Antibody variants against a GINS subunit domain-containing protein

The target is a GINS subunit domain-containing protein from Candidatus Marsarchaeota.

Target sequence: MTEKIKRFLLQILDDEKRVFEILEGGFRAVTPEAIEMWVKERVSLLPPSLKKLYFENEELAPLTKRVLMRYQGLIEYYLANPENTLRRLCEANPENAKLVLKEPYKGYILNELKSAYEYIKRFLGSES

Starting antibody Fv, with VH and VL each numbered sequentially: VH: EVTLKESGPALVKPTQTLTLTCTFSGFSLNSYREEVGWIRQPPGKALEWLANIRSNDKKFYNPSLKNRLTISKDTSKNQVVLTMTNMDPVDTATYYCARRRKAFGDVWGQGTMVTVSS VL: DIQMTQSPSSLSASVGDRVTITCLASEDLYIDIAWYQQKPGKAPKLLIYALKDLFSGVPSRFSGSGSGTDYTLTISSLQPEDFATYYCQQDLDYPLTFGGGTKVEIK

Binding was never measured, and every structure and outcome here is a computed prediction.

Q: Should I prioritize VL Y30Q when choosing which binders to make?

A: There is no particular reason to, as predicted binding is about unchanged. Glutamine lies against target P48 and Y119 as the tyrosine does, which suggests that this CDR-L1 contact needs no ring. VH R100 also picks up contact with target F55. The starting design remains the template.

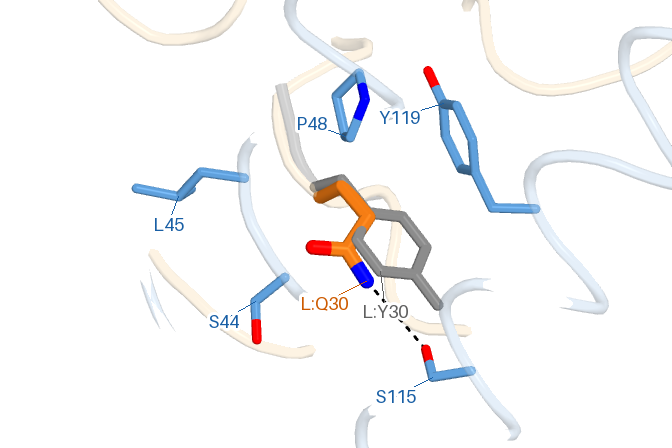
VL Y30Q, with the old side chain in gray, the new one in orange, and target residues including P48 and Y119 in blue. Only one of the repeated predictions is pictured each time, with dashes for its possible hydrogen bonds; the description keeps to bonds found in a majority of the models.

Q: If the VL L92F candidate were built, would it beat the template?

A: Probably not; it is predicted to fall far short. The CDR-L3 leucine rests on target Y119, and with phenylalanine the antibody cannot be placed reliably. The larger, rigid ring may not fit there.

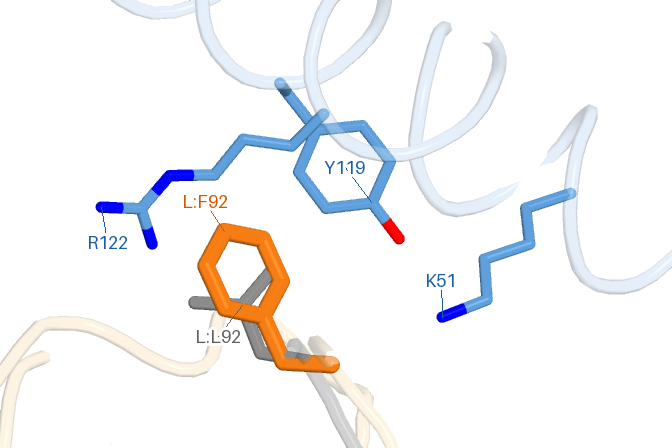
VL L92F beside target K51, Y119 and R122.

Q: How does VH K102R affect the thermodynamic favourability of binding?

A: It is predicted to go up, and this candidate becomes the template. The CDR-H3 lysine only grazes target E56, and the arginine only grazes target F55. Arginine's flat guanidinium group can stack on aromatic rings, but so faint a contact does not establish the cause.

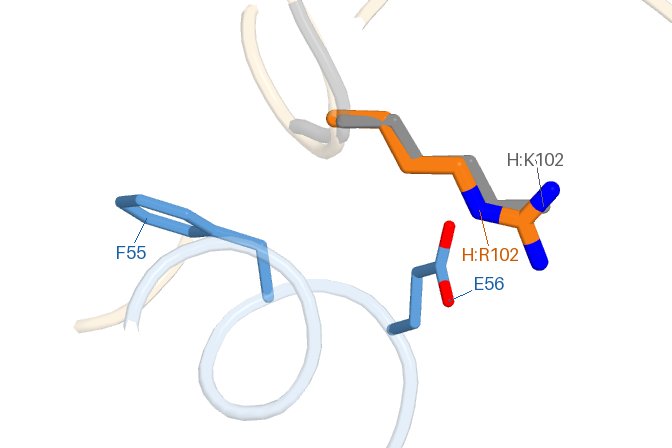
VH K102R beside target F55 and E56.

Q: Is the antibody a worse binder than the template after VH Y32N?

A: No, it is expected to bind about the same, so the template stays. The CDR-H1 tyrosine leans on target Y54, while asparagine just brushes target Y54 and E127. The ring's packing seems to add little in this template.

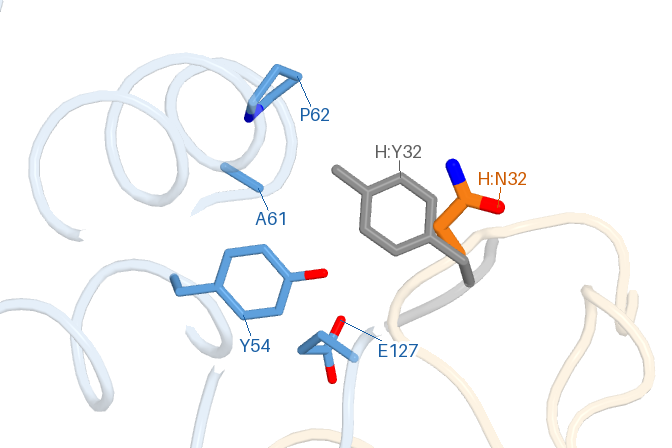
VH Y32N with target Y54, A61, P62 and E127.

Q: Is the VH Y32R candidate better, worse or tied?

A: Worse, by prediction. Arginine trades the packing against target Y54 for glancing contact with target Y54 and A61. Asparagine loses that packing at no evident cost, so arginine's length or positive charge is the likelier problem.

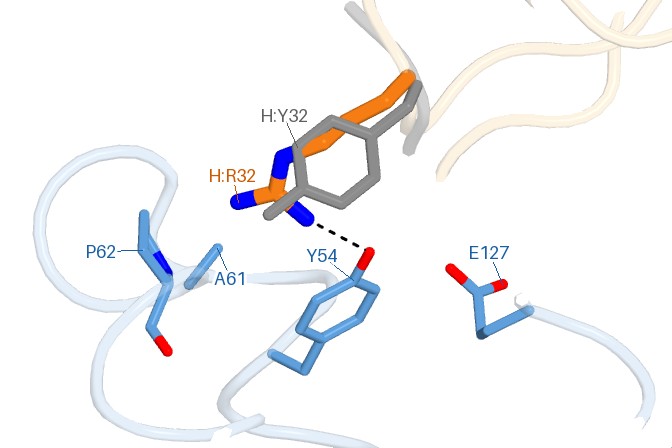
VH Y32R with target Y54, A61, P62 and E127.

Q: Is the effect of VL Y30G with VL K52D on affinity positive, negative or null?

A: The computed effect is strongly negative, and no dependable binding arrangement emerges. In the template, VL Y30 covers target P48 and Y119 and hydrogen bonds to target S115, whereas VL K52 has no lasting contact. Glycine removes that side chain and may loosen CDR-L1, and aspartate reverses a CDR-L2 charge. Either could contribute.

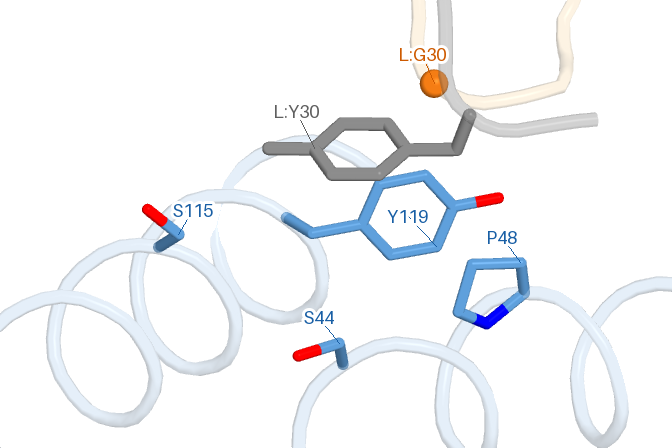
VL Y30G with target S44, P48, S115 and Y119.

Q: Does a candidate with VL Y49T and VL L92F deserve priority?

A: No, predicted binding falls sharply. In the template, framework residue VL Y49 skims target E56, and VL L92 sits against target Y119 and R122. The candidate has no reliable placement. VL L92F does similar damage alone, so it could account for the result, and the threonine does not rescue it.

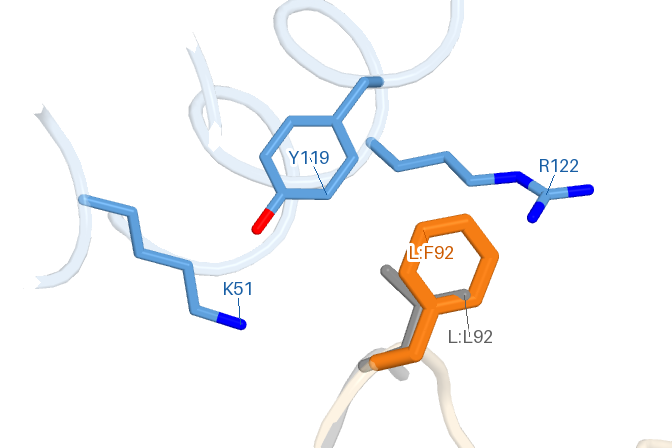
VL L92F near target K51, Y119 and R122.

Q: Assuming VL D53E were made, would it outdo the template?

A: Probably not; it is expected to bind far worse. The CDR-L2 aspartate forms a salt bridge with target K52 while lying near the similarly charged target E56. Glutamate keeps the charge and adds just one methylene, yet the modelled complex becomes uncertain. The contacts do not explain so large a loss.

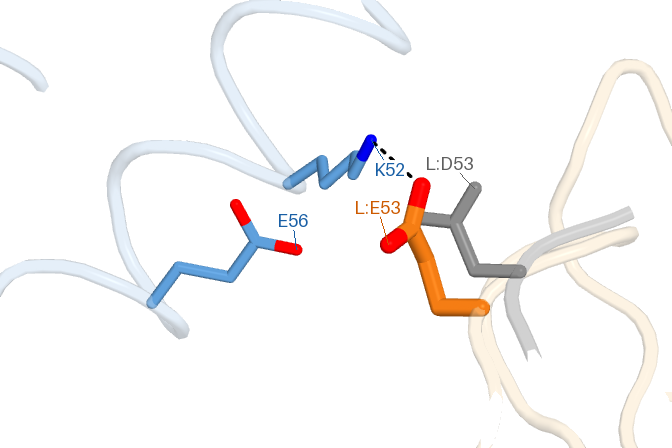
VL D53E beside target K52 and E56.

Q: What does VL Y49N do to the favourability of binding?

A: It goes down in the prediction. Tyrosine only just reaches target E56, and the shorter asparagine makes no consistent contact. Little is lost directly, so the ring may matter more for supporting the neighbouring loops.

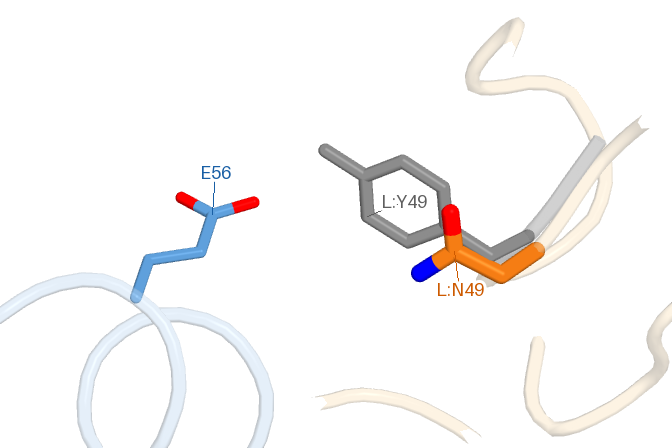
VL Y49N beside target E56.

Q: Do VL Y30F and VL D53E together make a worse binder than the template?

A: Yes, it is predicted to bind worse. Phenylalanine still rests on target P48 and Y119 but lacks the hydroxyl to bond with target S115. Glutamate keeps the salt bridge to target K52, lies against it, and is no longer close to target E56. The loss is milder than with VL D53E alone, so glutamate can apparently fit, and the blame cannot be apportioned.

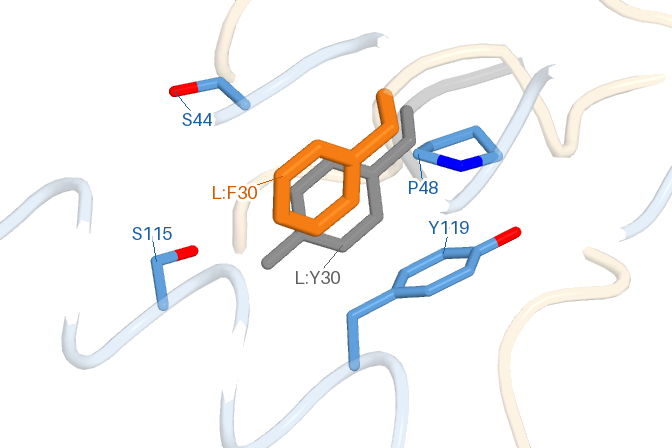
VL Y30F with target S44, P48, S115 and Y119.

Q: Which tag suits VH R101N: better, worse or tie?

A: Better, by a large predicted margin, and it becomes the template. The CDR-H3 arginine hardly meets target F55, and asparagine has no steady contact, so the benefit looks indirect. New hydrogen bonds join VH Y32 and VH R33 to the backbone of target F55 and E56 respectively, and VH R54 to target S126, although VL A50 loses its packing against target K52. Removing a bulky, charged side chain may let the VH loops settle closer.

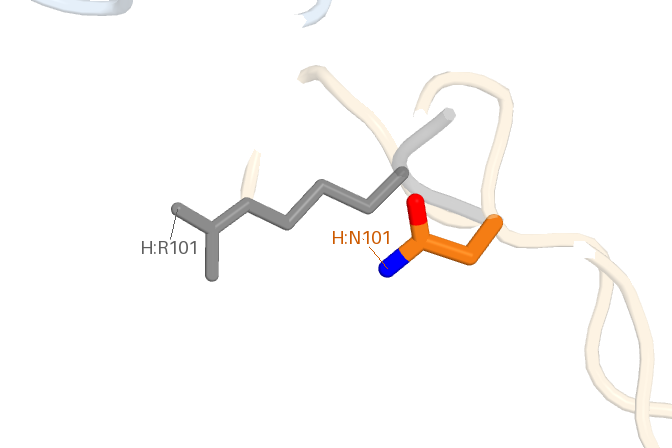
VH R101N, with no target residue near enough to be drawn.

Q: Is the combined effect of VH Y32H and VH R102I on affinity positive, negative or null?

A: Strongly negative, as modelled, with no trustworthy complex. In this template VH Y32 nestles among target Y54, F55, E58 and A61 and bonds to the backbone of the first two. VH R102 now lies on target F55 and forms a salt bridge with target E127. Histidine has less reach and isoleucine has no charge, so both may hurt.

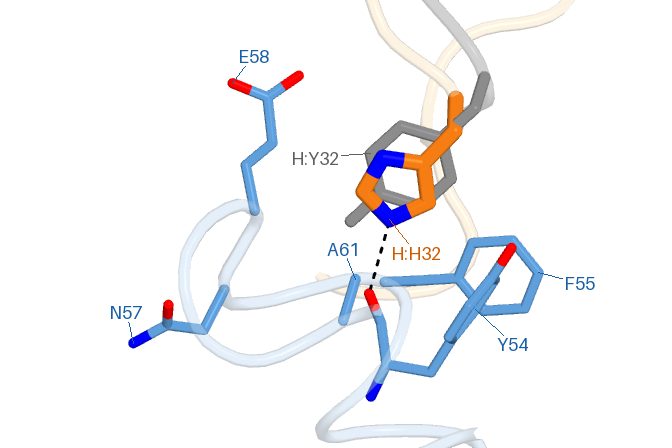
VH Y32H with target Y54, F55, N57, E58 and A61.

Q: Should I put VH R54K with VL Y30K high on the list to make?

A: Yes, predicted binding rises, and both mutations join the template. VH K54 keeps the arginine's salt bridge to target E127 but loses its hydrogen bonds to target S126. VL K30 preserves packing on target P48 and Y119, hydrogen bonds to target S115, and adds a salt bridge to target E112.

Elsewhere, VH K58 trades a bond to target S126 for one to target S128, and target F55 loses a bond from VH Y32 and packing from VH A103. Like charges also draw close: VH E35 to target E127, and VH R102 to target K51. The new salt bridge plausibly outweighs these costs, but neither mutation is tested alone.

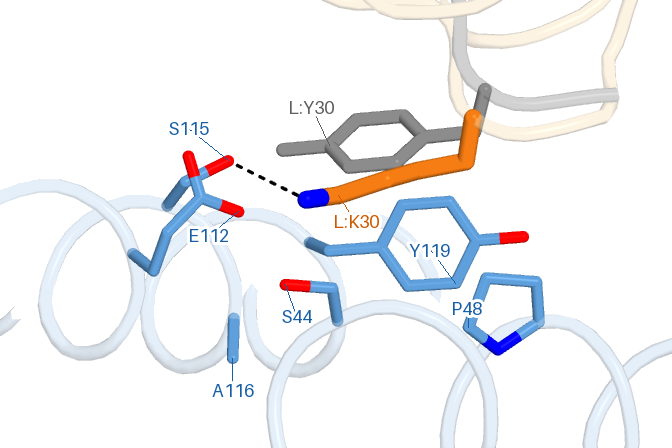
VL Y30K among target residues including P48, E112, S115 and Y119.

Q: Would a candidate built with VL D28T and VL D32L beat the template?

A: Probably not; it is predicted to fall far short and finds no convincing position on the target. Replacing VL D28 could ease repulsion from target E112. However, VL D32 forms a salt bridge with target K51 and both touches and hydrogen bonds to target Y119. Leucine can make neither polar interaction, which probably dominates.

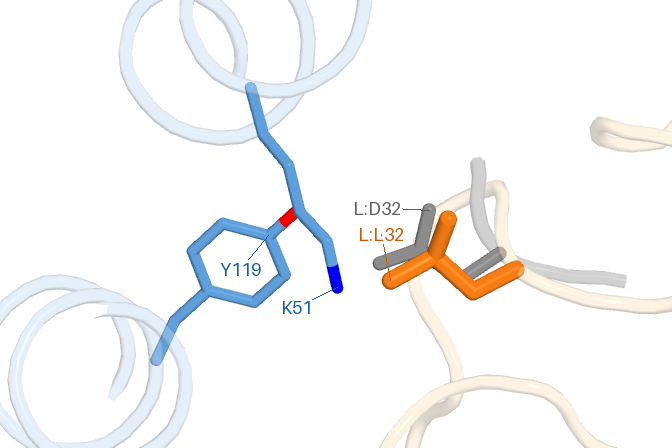
VL D32L beside target K51 and Y119.

Q: How does the favourability of binding respond to VL D32K?

A: It drops steeply in the prediction, leaving the binding geometry uncertain. Lysine puts a positive charge where aspartate pairs with target K51 and bonds to target Y119, probably turning attraction into repulsion. This single mutation supports the importance of that aspartate.

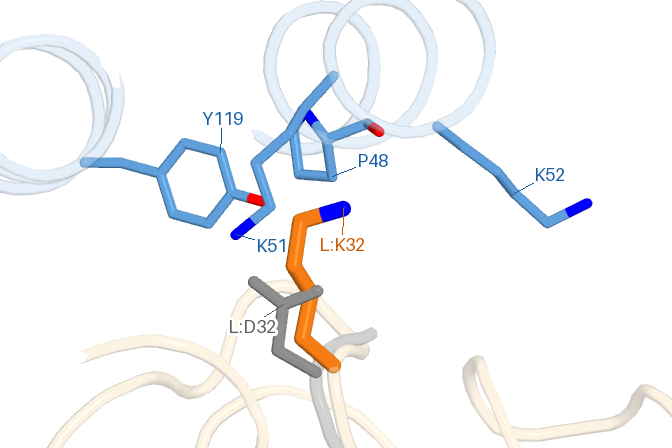
VL D32K laid onto the template's pose, with target P48, K51, K52 and Y119.

Q: Is binding worse than the template's after VH R33Y and VL K30N?

A: Yes, it is computed to be far worse. VH R33 bonds to the backbone of target F55 and E56 and forms a salt bridge with target E58, whereas tyrosine merely brushes F55 and E58. VL N30 still lies on target P48 and Y119 but loses the links to target E112 and S115. The salt bridge from VH R102 to target E127 also goes. Lost charge pairing is a likely cause, though each mutation's share is unknown.

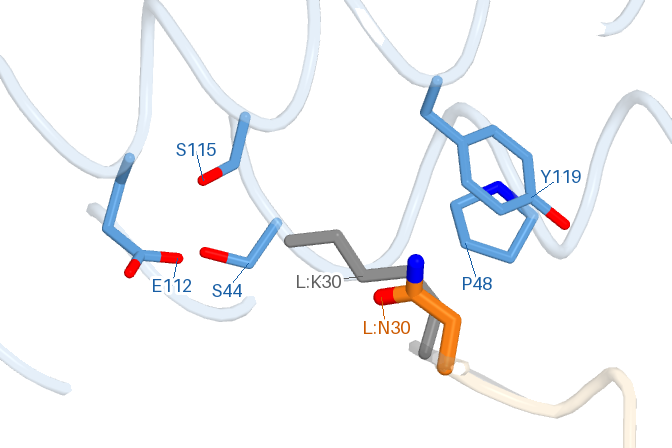
VL K30N with target S44, P48, E112, S115 and Y119.

Q: Does VL Y94F count as better, worse or a tie?

A: A predicted tie, so the template is kept. The CDR-L3 tyrosine has only marginal contact with target S126, and phenylalanine has none that persists, while VH A103 regains contact with target F55. The hydroxyl appears dispensable.

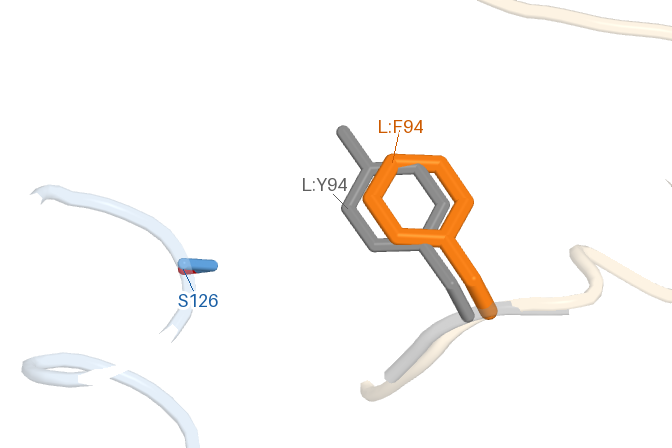
VL Y94F beside target S126.

Q: Which candidate is best overall?

A: The one carrying VH R54K, VH R101N, VH K102R and VL Y30K. It is predicted to bind far better than the starting design, with a confidently modelled interface.

Its sequence: VH: EVTLKESGPALVKPTQTLTLTCTFSGFSLNSYREEVGWIRQPPGKALEWLANIKSNDKKFYNPSLKNRLTISKDTSKNQVVLTMTNMDPVDTATYYCARRNRAFGDVWGQGTMVTVSS VL: DIQMTQSPSSLSASVGDRVTITCLASEDLKIDIAWYQQKPGKAPKLLIYALKDLFSGVPSRFSGSGSGTDYTLTISSLQPEDFATYYCQQDLDYPLTFGGGTKVEIK

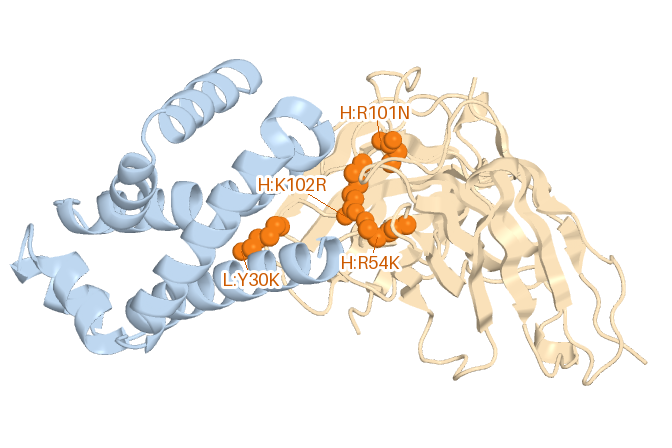
The whole final complex, with the target in pale blue, the binder in pale orange, and side chains that differ from the start as orange spheres.

Q: What does this target want from a binder?

A: The predictions favor complementary charges around two packing surfaces, target P48 with Y119 and target Y54 with F55. In the best candidate, VL D32 meets target K51, VL D53 meets target K52, and VL E27 and D93 meet target R122, although those last two acids are never varied. Among the basic side chains, VH R33 pairs with target E58, VH K54 and R102 with target E127, and VL K30 with target E112.

For packing, the predictions favor leucine at VL 92, tyrosine at VH 32 (where asparagine ties in an earlier template), and a side chain at VL 30 long enough to lie across target P48 and Y119. At the margins, they prefer tyrosine at VL 49 and asparagine over arginine at VH 101.

They argue against losing the acid at VL 32, lengthening it at VL 53, and placing phenylalanine at VL 92 or arginine at VH 32. Removing the positive charges at VH 33, VH 102 or VL 30 also looks unfavourable, though that evidence comes only from paired mutations.